A tryptophan one residue from the end of the chain was the landmark of this site, lying in a loop and touched by all three CDRs of the starting nanobody. It belonged to the target, a TIGR02450 family Trp-rich protein from an unclassified Ferrovum, or possibly one domain of that protein. Every structure here was predicted, and every verdict on binding was drawn from those models without any measurement.

Target sequence: MANNINSKKLLLSKWTAVYPTNKEKHHMVIQVIYIDKDHLIPDKIVMEALINHRQWQMDWQELKNTDNWLPGWR

Starting nanobody: QVQLQESGGGLVQPGGSLRLSCAASGSISSYLAMGWYRQAPGKQREQVATIIGGIYIEYADSVKGRFTISRDNAKNTVYLQMNSLKPEDTAVYYCNAEVILPDGDFSDSWGQGTQVTVSS

Here is the predicted structure of the unmutated complex.
Amino acid sequence: MANNINSKKLLLSKWTAVYPTNKEKHHMVIQVIYIDKDHLIPDKIVMEALINHRQWQMDWQELKNTDNWLPGWR
Amino acid sequence: QVQLQESGGGLVQPGGSLRLSCAASGSISSYLAMGWYRQAPGKQREQVATIIGGIYIEYADSVKGRFTISRDNAKNTVYLQMNSLKPEDTAVYYCNAEVILPDGDFSDSWGQGTQVTVSS
């Protein structure tokens, strides 16, 4: 099962970790990194955990995995 | 339990200005987002302006450059400054807060709404 993601709405999208570590449950995409210079093809995102403002890069498509991510804050 | 109280709505002429206020009360551990939504008769509720994580701001395209959201953290109050108002801004404006309660639970809370009417 996979999350249905409109990649044009990735920036500032809200996410909940299914199995949070370090109390990092609620997240937001704060940057989208594109393969192409016209910004049409997303590659990576910068996620921020809202509890501690920790940021990291990950593949944007990892958000499709419903075992790890729920859309929205829950 | 979180309670949101809106104020500042009213009747205004096109081109006029209004400032909405929304005060949050109750036991709250942290704020994830606060903001404003609006709903006109027969239409779906839409986002107007949101402050996320206390620093990231998002506006609906239809209000960019005319509306400004701000927050007074000491008063747990969010404001919406609405300038250059148009008849299409007529709607009930709802305050929304997404918070973490002291027990760690998430809460998505809404005010009862304040009417904004822009009429010639």

Numbering runs sequentially along each chain, without an antibody scheme. The tryptophan was the target's W73, and around it gathered the binder's L32 and A33 from CDR1, I52 from CDR2, and E98 and F106 from CDR3. Each round changed the parent, the best design up to that point, and was judged against it.

Round 1 tried L32V in CDR1, which was disfavored by the calculation. The binder's leucine had rested against the target's H26, L50 and W73, and with valine the nanobody could not be placed reliably. Valine is a carbon shorter and branches next to the backbone, so it probably could not span that surface.

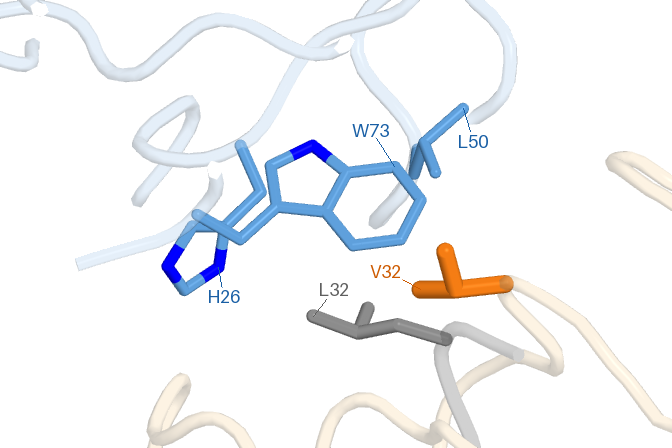
L32V beside the target's H26, L50 and W73, with the old side chain in gray, the new one in orange and target residues in blue. The close-ups each come from a single predicted structure, whose polar contacts are dashed; some don't hold up in repeat predictions, and the text doesn't count them.

Round 2 made S29Y, also in CDR1, and predicted binding was essentially unchanged. The serine had no consistent partner, and the much larger tyrosine only grazed the target's I51. The parent was retained.

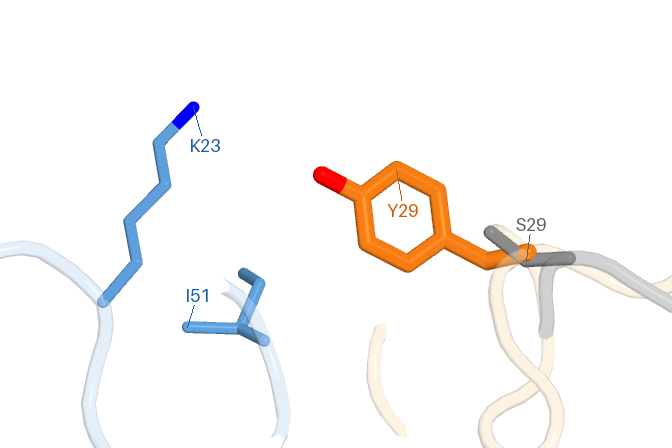
S29Y with the target's K23 and I51.

In round 3, L32S together with I57D in CDR2 gave a poorer predicted binder. Serine removed the hydrocarbon that had met the target's H26, L50 and W73, while aspartate put a charge where isoleucine had brushed the target's L12. No dependable complex emerged, and either change could have contributed.

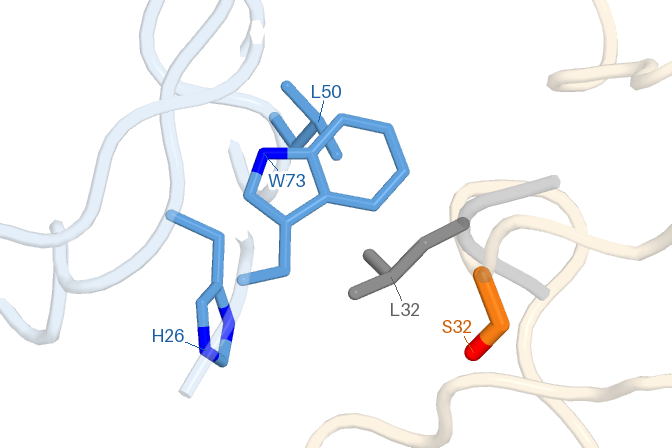
L32S with the target's H26, L50 and W73.

Round 4 paired L32I with F106Y in CDR3, and the calculation disfavored the pair. Isoleucine kept the leucine's volume but moved its branch, and tyrosine added a hydroxyl to the ring that had lain against the target's W73 and R74. The binding mode became uncertain, and this round could not separate the two effects.

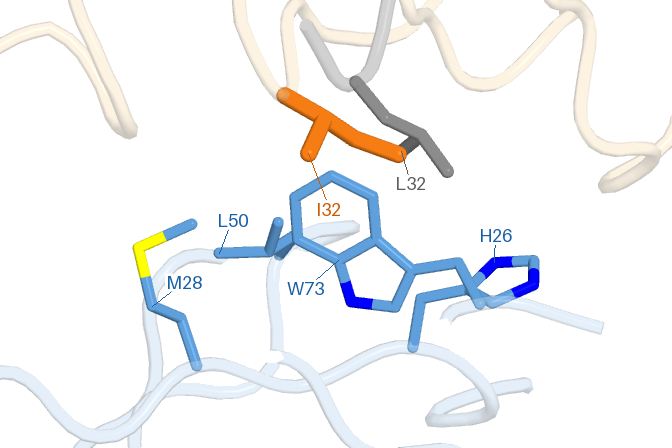
L32I with the target's H26, M28, L50 and W73.

L32V with F106I, in round 5, was a poorer predicted binder, with no well-defined position on the target. Isoleucine lacks the flat face that phenylalanine had offered the target's W73 and R74. But L32V had been harmful alone, so little could be learned about position 106.

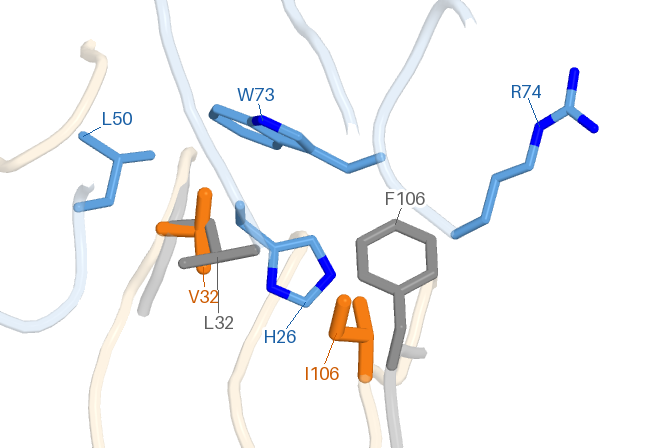
L32V and F106I laid onto the earlier design's pose, with the target's H26, L50, W73 and R74.

Round 6 combined I57P in CDR2 with I100N in CDR3 and was disfavored by the calculation. The binder's I57 had only skimmed the target's L12, but proline restricts the backbone and may have distorted its neighbors. Asparagine replaced the nonpolar surface that I100 had set against the target's H26. Either might explain why the model no longer settled on a complex.

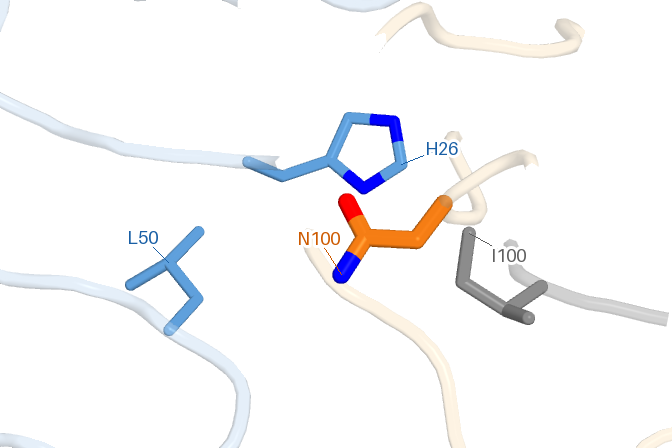
I100N laid onto the earlier design's pose, with the target's H26 and L50.

For round 7, L32M was joined by Y56L in CDR2, yielding a poorer predicted binder. The binder's Y56 had covered the target's L12, M28 and I30 while hydrogen bonding to its E48, a bond that leucine's side chain cannot make. Methionine traded the branched shape of L32 for a flexible chain. With both altered and the docking unreliable, neither could be singled out.

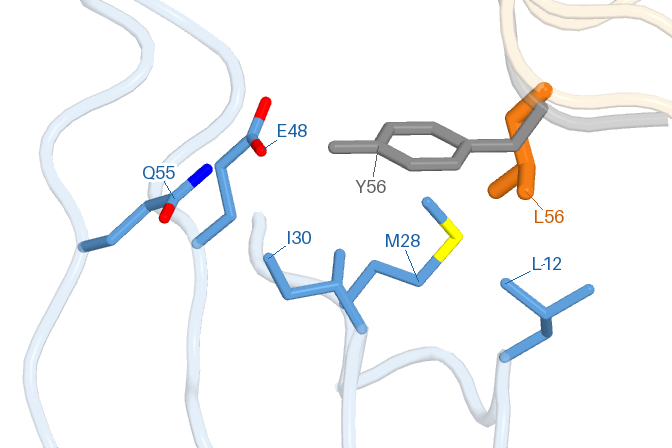
Y56L laid onto the earlier design's pose, with the target's L12, M28, I30, E48 and Q55.

Round 8 introduced E98W and F106H in CDR3, a combination the calculation disfavored. The binder's E98 had formed a salt bridge with the target's K14 and leaned on W73. Tryptophan removed that charge and added bulk, while histidine offered the target's W73 and R74 a smaller, more polar ring. The placement was again doubtful, plausibly in part because K14 had lost its partner.

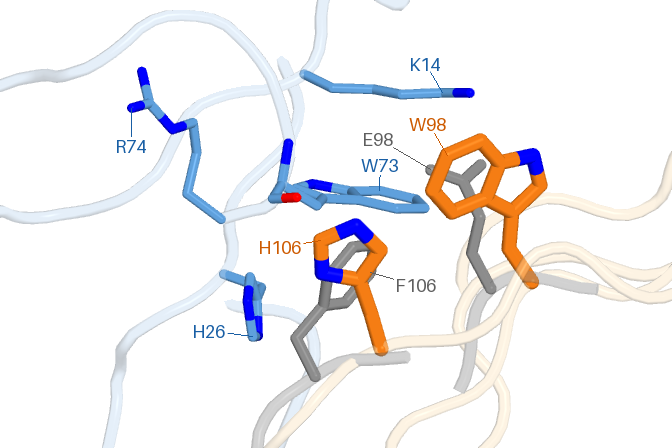
F106H and E98W with the target's K14, H26, W73 and R74.

Round 9 took L32I alone, and it was a poorer predicted binder, lacking a convincing fit to the target. This change could therefore account for round 4 without any harm from F106Y. Since isoleucine and leucine are the same size, the patch formed by the target's H26, L50 and W73 seemed to select for shape as well as hydrophobicity.

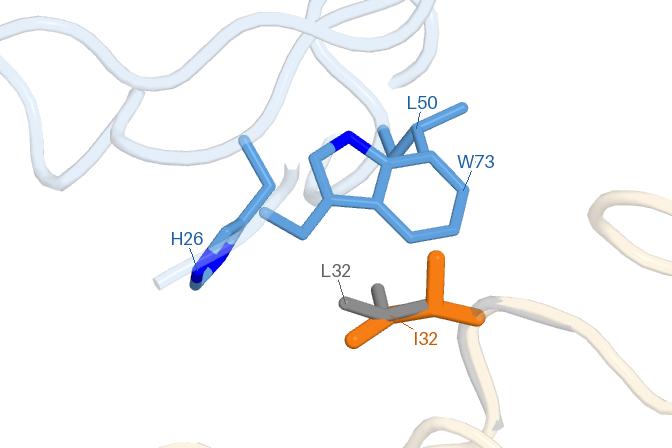
L32I laid onto the earlier design's pose, with the target's H26, L50 and W73.

I52V in CDR2, in round 10, made no real difference to the calculation. Valine met the target's M28 and W73 just as isoleucine had, suggesting that the extra carbon was dispensable. The parent kept its isoleucine.

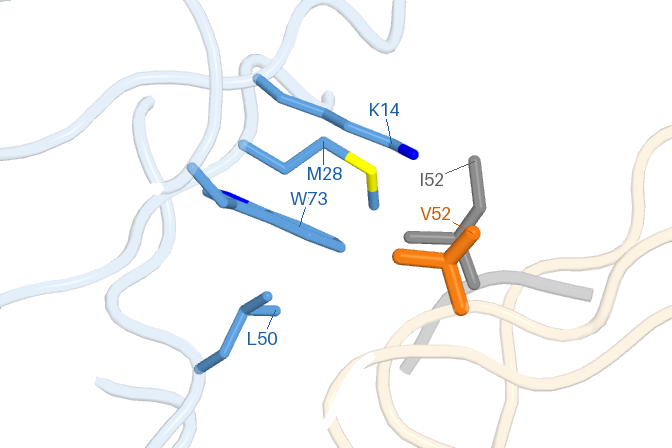
I52V with the target's K14, M28, L50 and W73.

Round 11 brought together S30F in CDR1 and F106Y, and the result was a far better predicted binder. Where serine had made no lasting contact, phenylalanine lay across the target's L50 and I51. The tyrosine held on to the target's W73 and R74 and also reached H26. Burying two aliphatic side chains under a new ring was an appealing explanation, though the gain belonged to the pair. Both changes were carried forward.

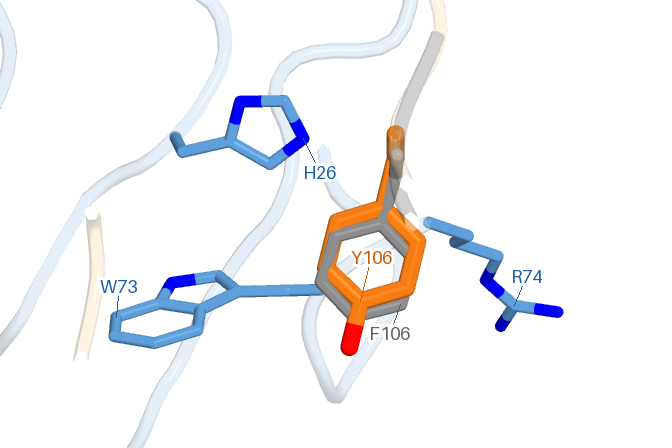
F106Y with the target's H26, W73 and R74.

In round 12, S29Y with G53S in CDR2 was favored by the calculation. The binder's Y29 now sat properly against the target's I51. Serine kept the glycine's light touch on the target's L50 and H53 and added one on E48, while the binder's neighboring I52 gained contact with L50. Because S29Y had been neutral earlier, the benefit may have come from S53, or from Y29 fitting better alongside F30. This design became the parent.

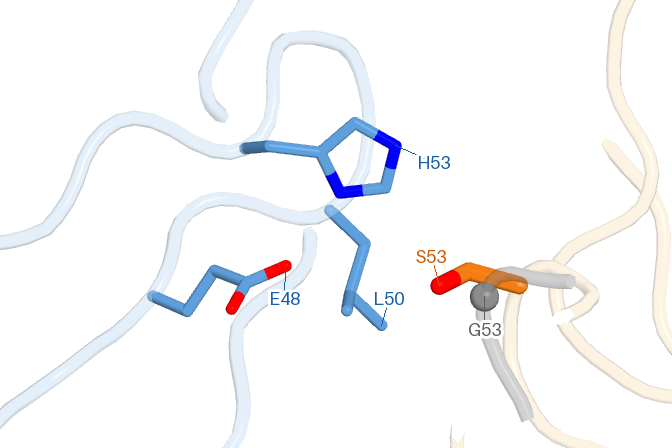
G53S with the target's E48, L50 and H53.

Round 13 changed a single CDR2 residue, E58V, and produced a better predicted binder. The glutamate had pressed against the target's L12, whereas valine scarcely reached it, and the binder's I52 lost its contact with L50. The contacts did not explain the gain, although removing a charge from beside a leucine may have helped. V58 was kept.

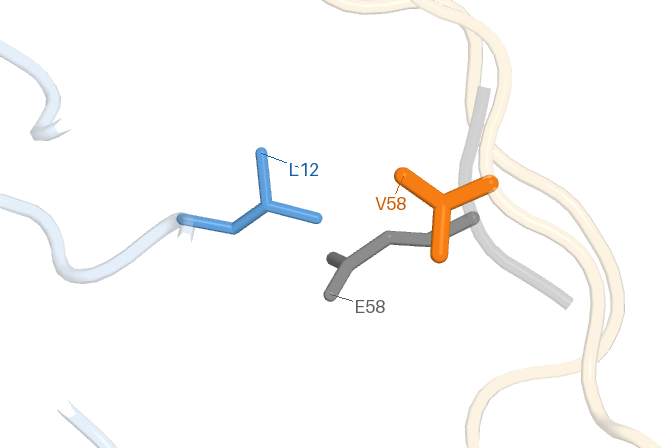
E58V with the target's L12.

Round 14 made P102D and S107V in CDR3, leaving predicted binding about level. Neither position engaged the target consistently before or after, which probably explained the indifference. Neither change was adopted.

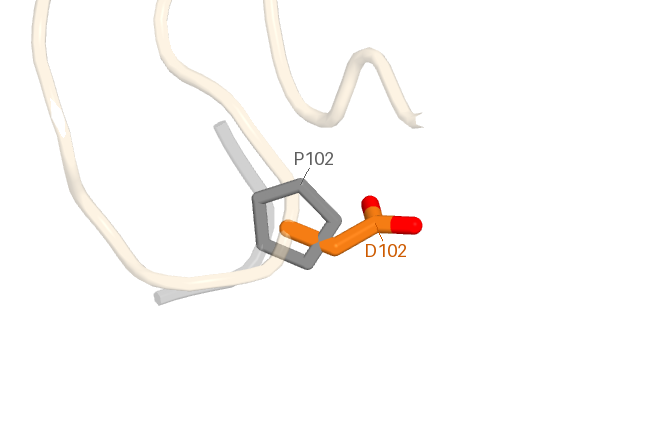
P102D, with no target residue close enough to be drawn.

With Y31I in CDR1 and P102D, round 15 was neither favored nor disfavored by the calculation. Although flanked by the binder's F30 and L32, position 31 had no stable partner on the target as either residue, and position 102 again had none. The parent stood.

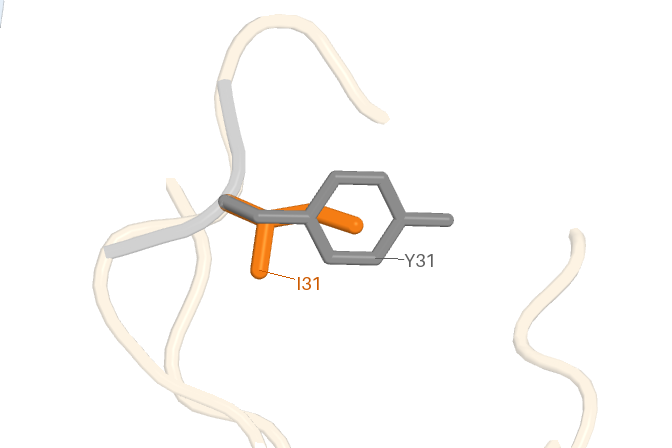
Y31I, with no target residue close enough to be drawn.

Round 16 applied Y29F and F30S in CDR1, and the calculation strongly disfavored them. Serine at 30 gave up the target's L50 and I51, and phenylalanine at 29 did not hold I51 as tyrosine had. The binder's S53 also slipped from L50, against which it had by then settled. Taken with round 11, this suggested that F30 supported the packing along this target loop, though a role for the Y29 hydroxyl could not be excluded.

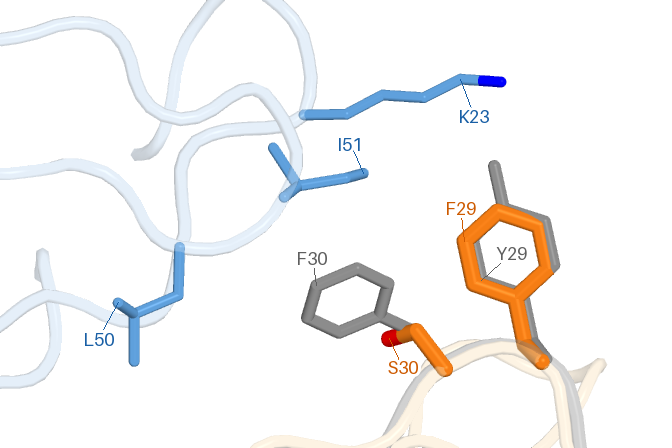
Y29F and F30S with the target's K23, L50 and I51.

Y56N in CDR2 and I100D in CDR3, in round 17, made a much poorer predicted binder. Asparagine retained neither the tyrosine's packing on the target's M28, I30 and E48 nor its hydrogen bond to E48. Aspartate exchanged the isoleucine's packing on the target's H26 for a hydrogen bond, and the binder's Y29 came away from I51. The new bond apparently could not offset those losses, though the share of each change remained unknown.

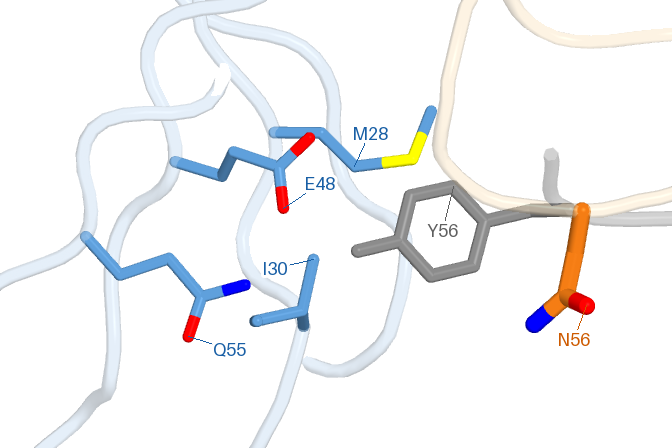
Y56N with the target's M28, I30, E48 and Q55.

The best design overall came from round 13 and carried S29Y, S30F, G53S, E58V and F106Y. It was a far better predicted binder than the start, with a confidently modelled interface.

Final nanobody: QVQLQESGGGLVQPGGSLRLSCAASGSIYFYLAMGWYRQAPGKQREQVATIISGIYIVYADSVKGRFTISRDNAKNTVYLQMNSLKPEDTAVYYCNAEVILPDGDYSDSWGQGTQVTVSS

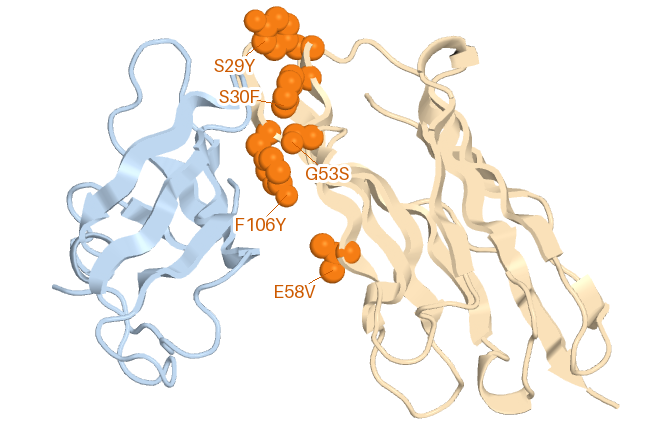
The whole final complex, with the target in pale blue, the binder in pale orange and the side chains that differ from the start as orange spheres.

What the predictions favored against this target was a closely fitted, mostly nonpolar surface with a few well-placed polar groups. At its center, the binder's L32 met the target's H26, L50 and W73, and neither valine nor isoleucine could stand in for it. Around W73 sat the binder's small A33, an aromatic ring at 106 that also met R74, and E98, paired with the target's K14. The target's L50 and I51 were best covered by F30, with Y29 and S53 alongside, while the binder's I55 rested on H53. On the target's strands, the favored arrangement had Y56 covering M28 and I30 and hydrogen bonding to E48, I100 against H26, and a branched aliphatic residue at 52 against M28. Valine was preferred to glutamate at 58, near the target's L12.

The calculation argued most directly against reshaping L32. It also disfavored designs that removed the ring at 30 or 56, the charge at 98 or the nonpolar side chain at 100, although those changes were only ever made in pairs. The substitutions tried at binder positions 31, 102 and 107, away from the interface, brought no predicted gain.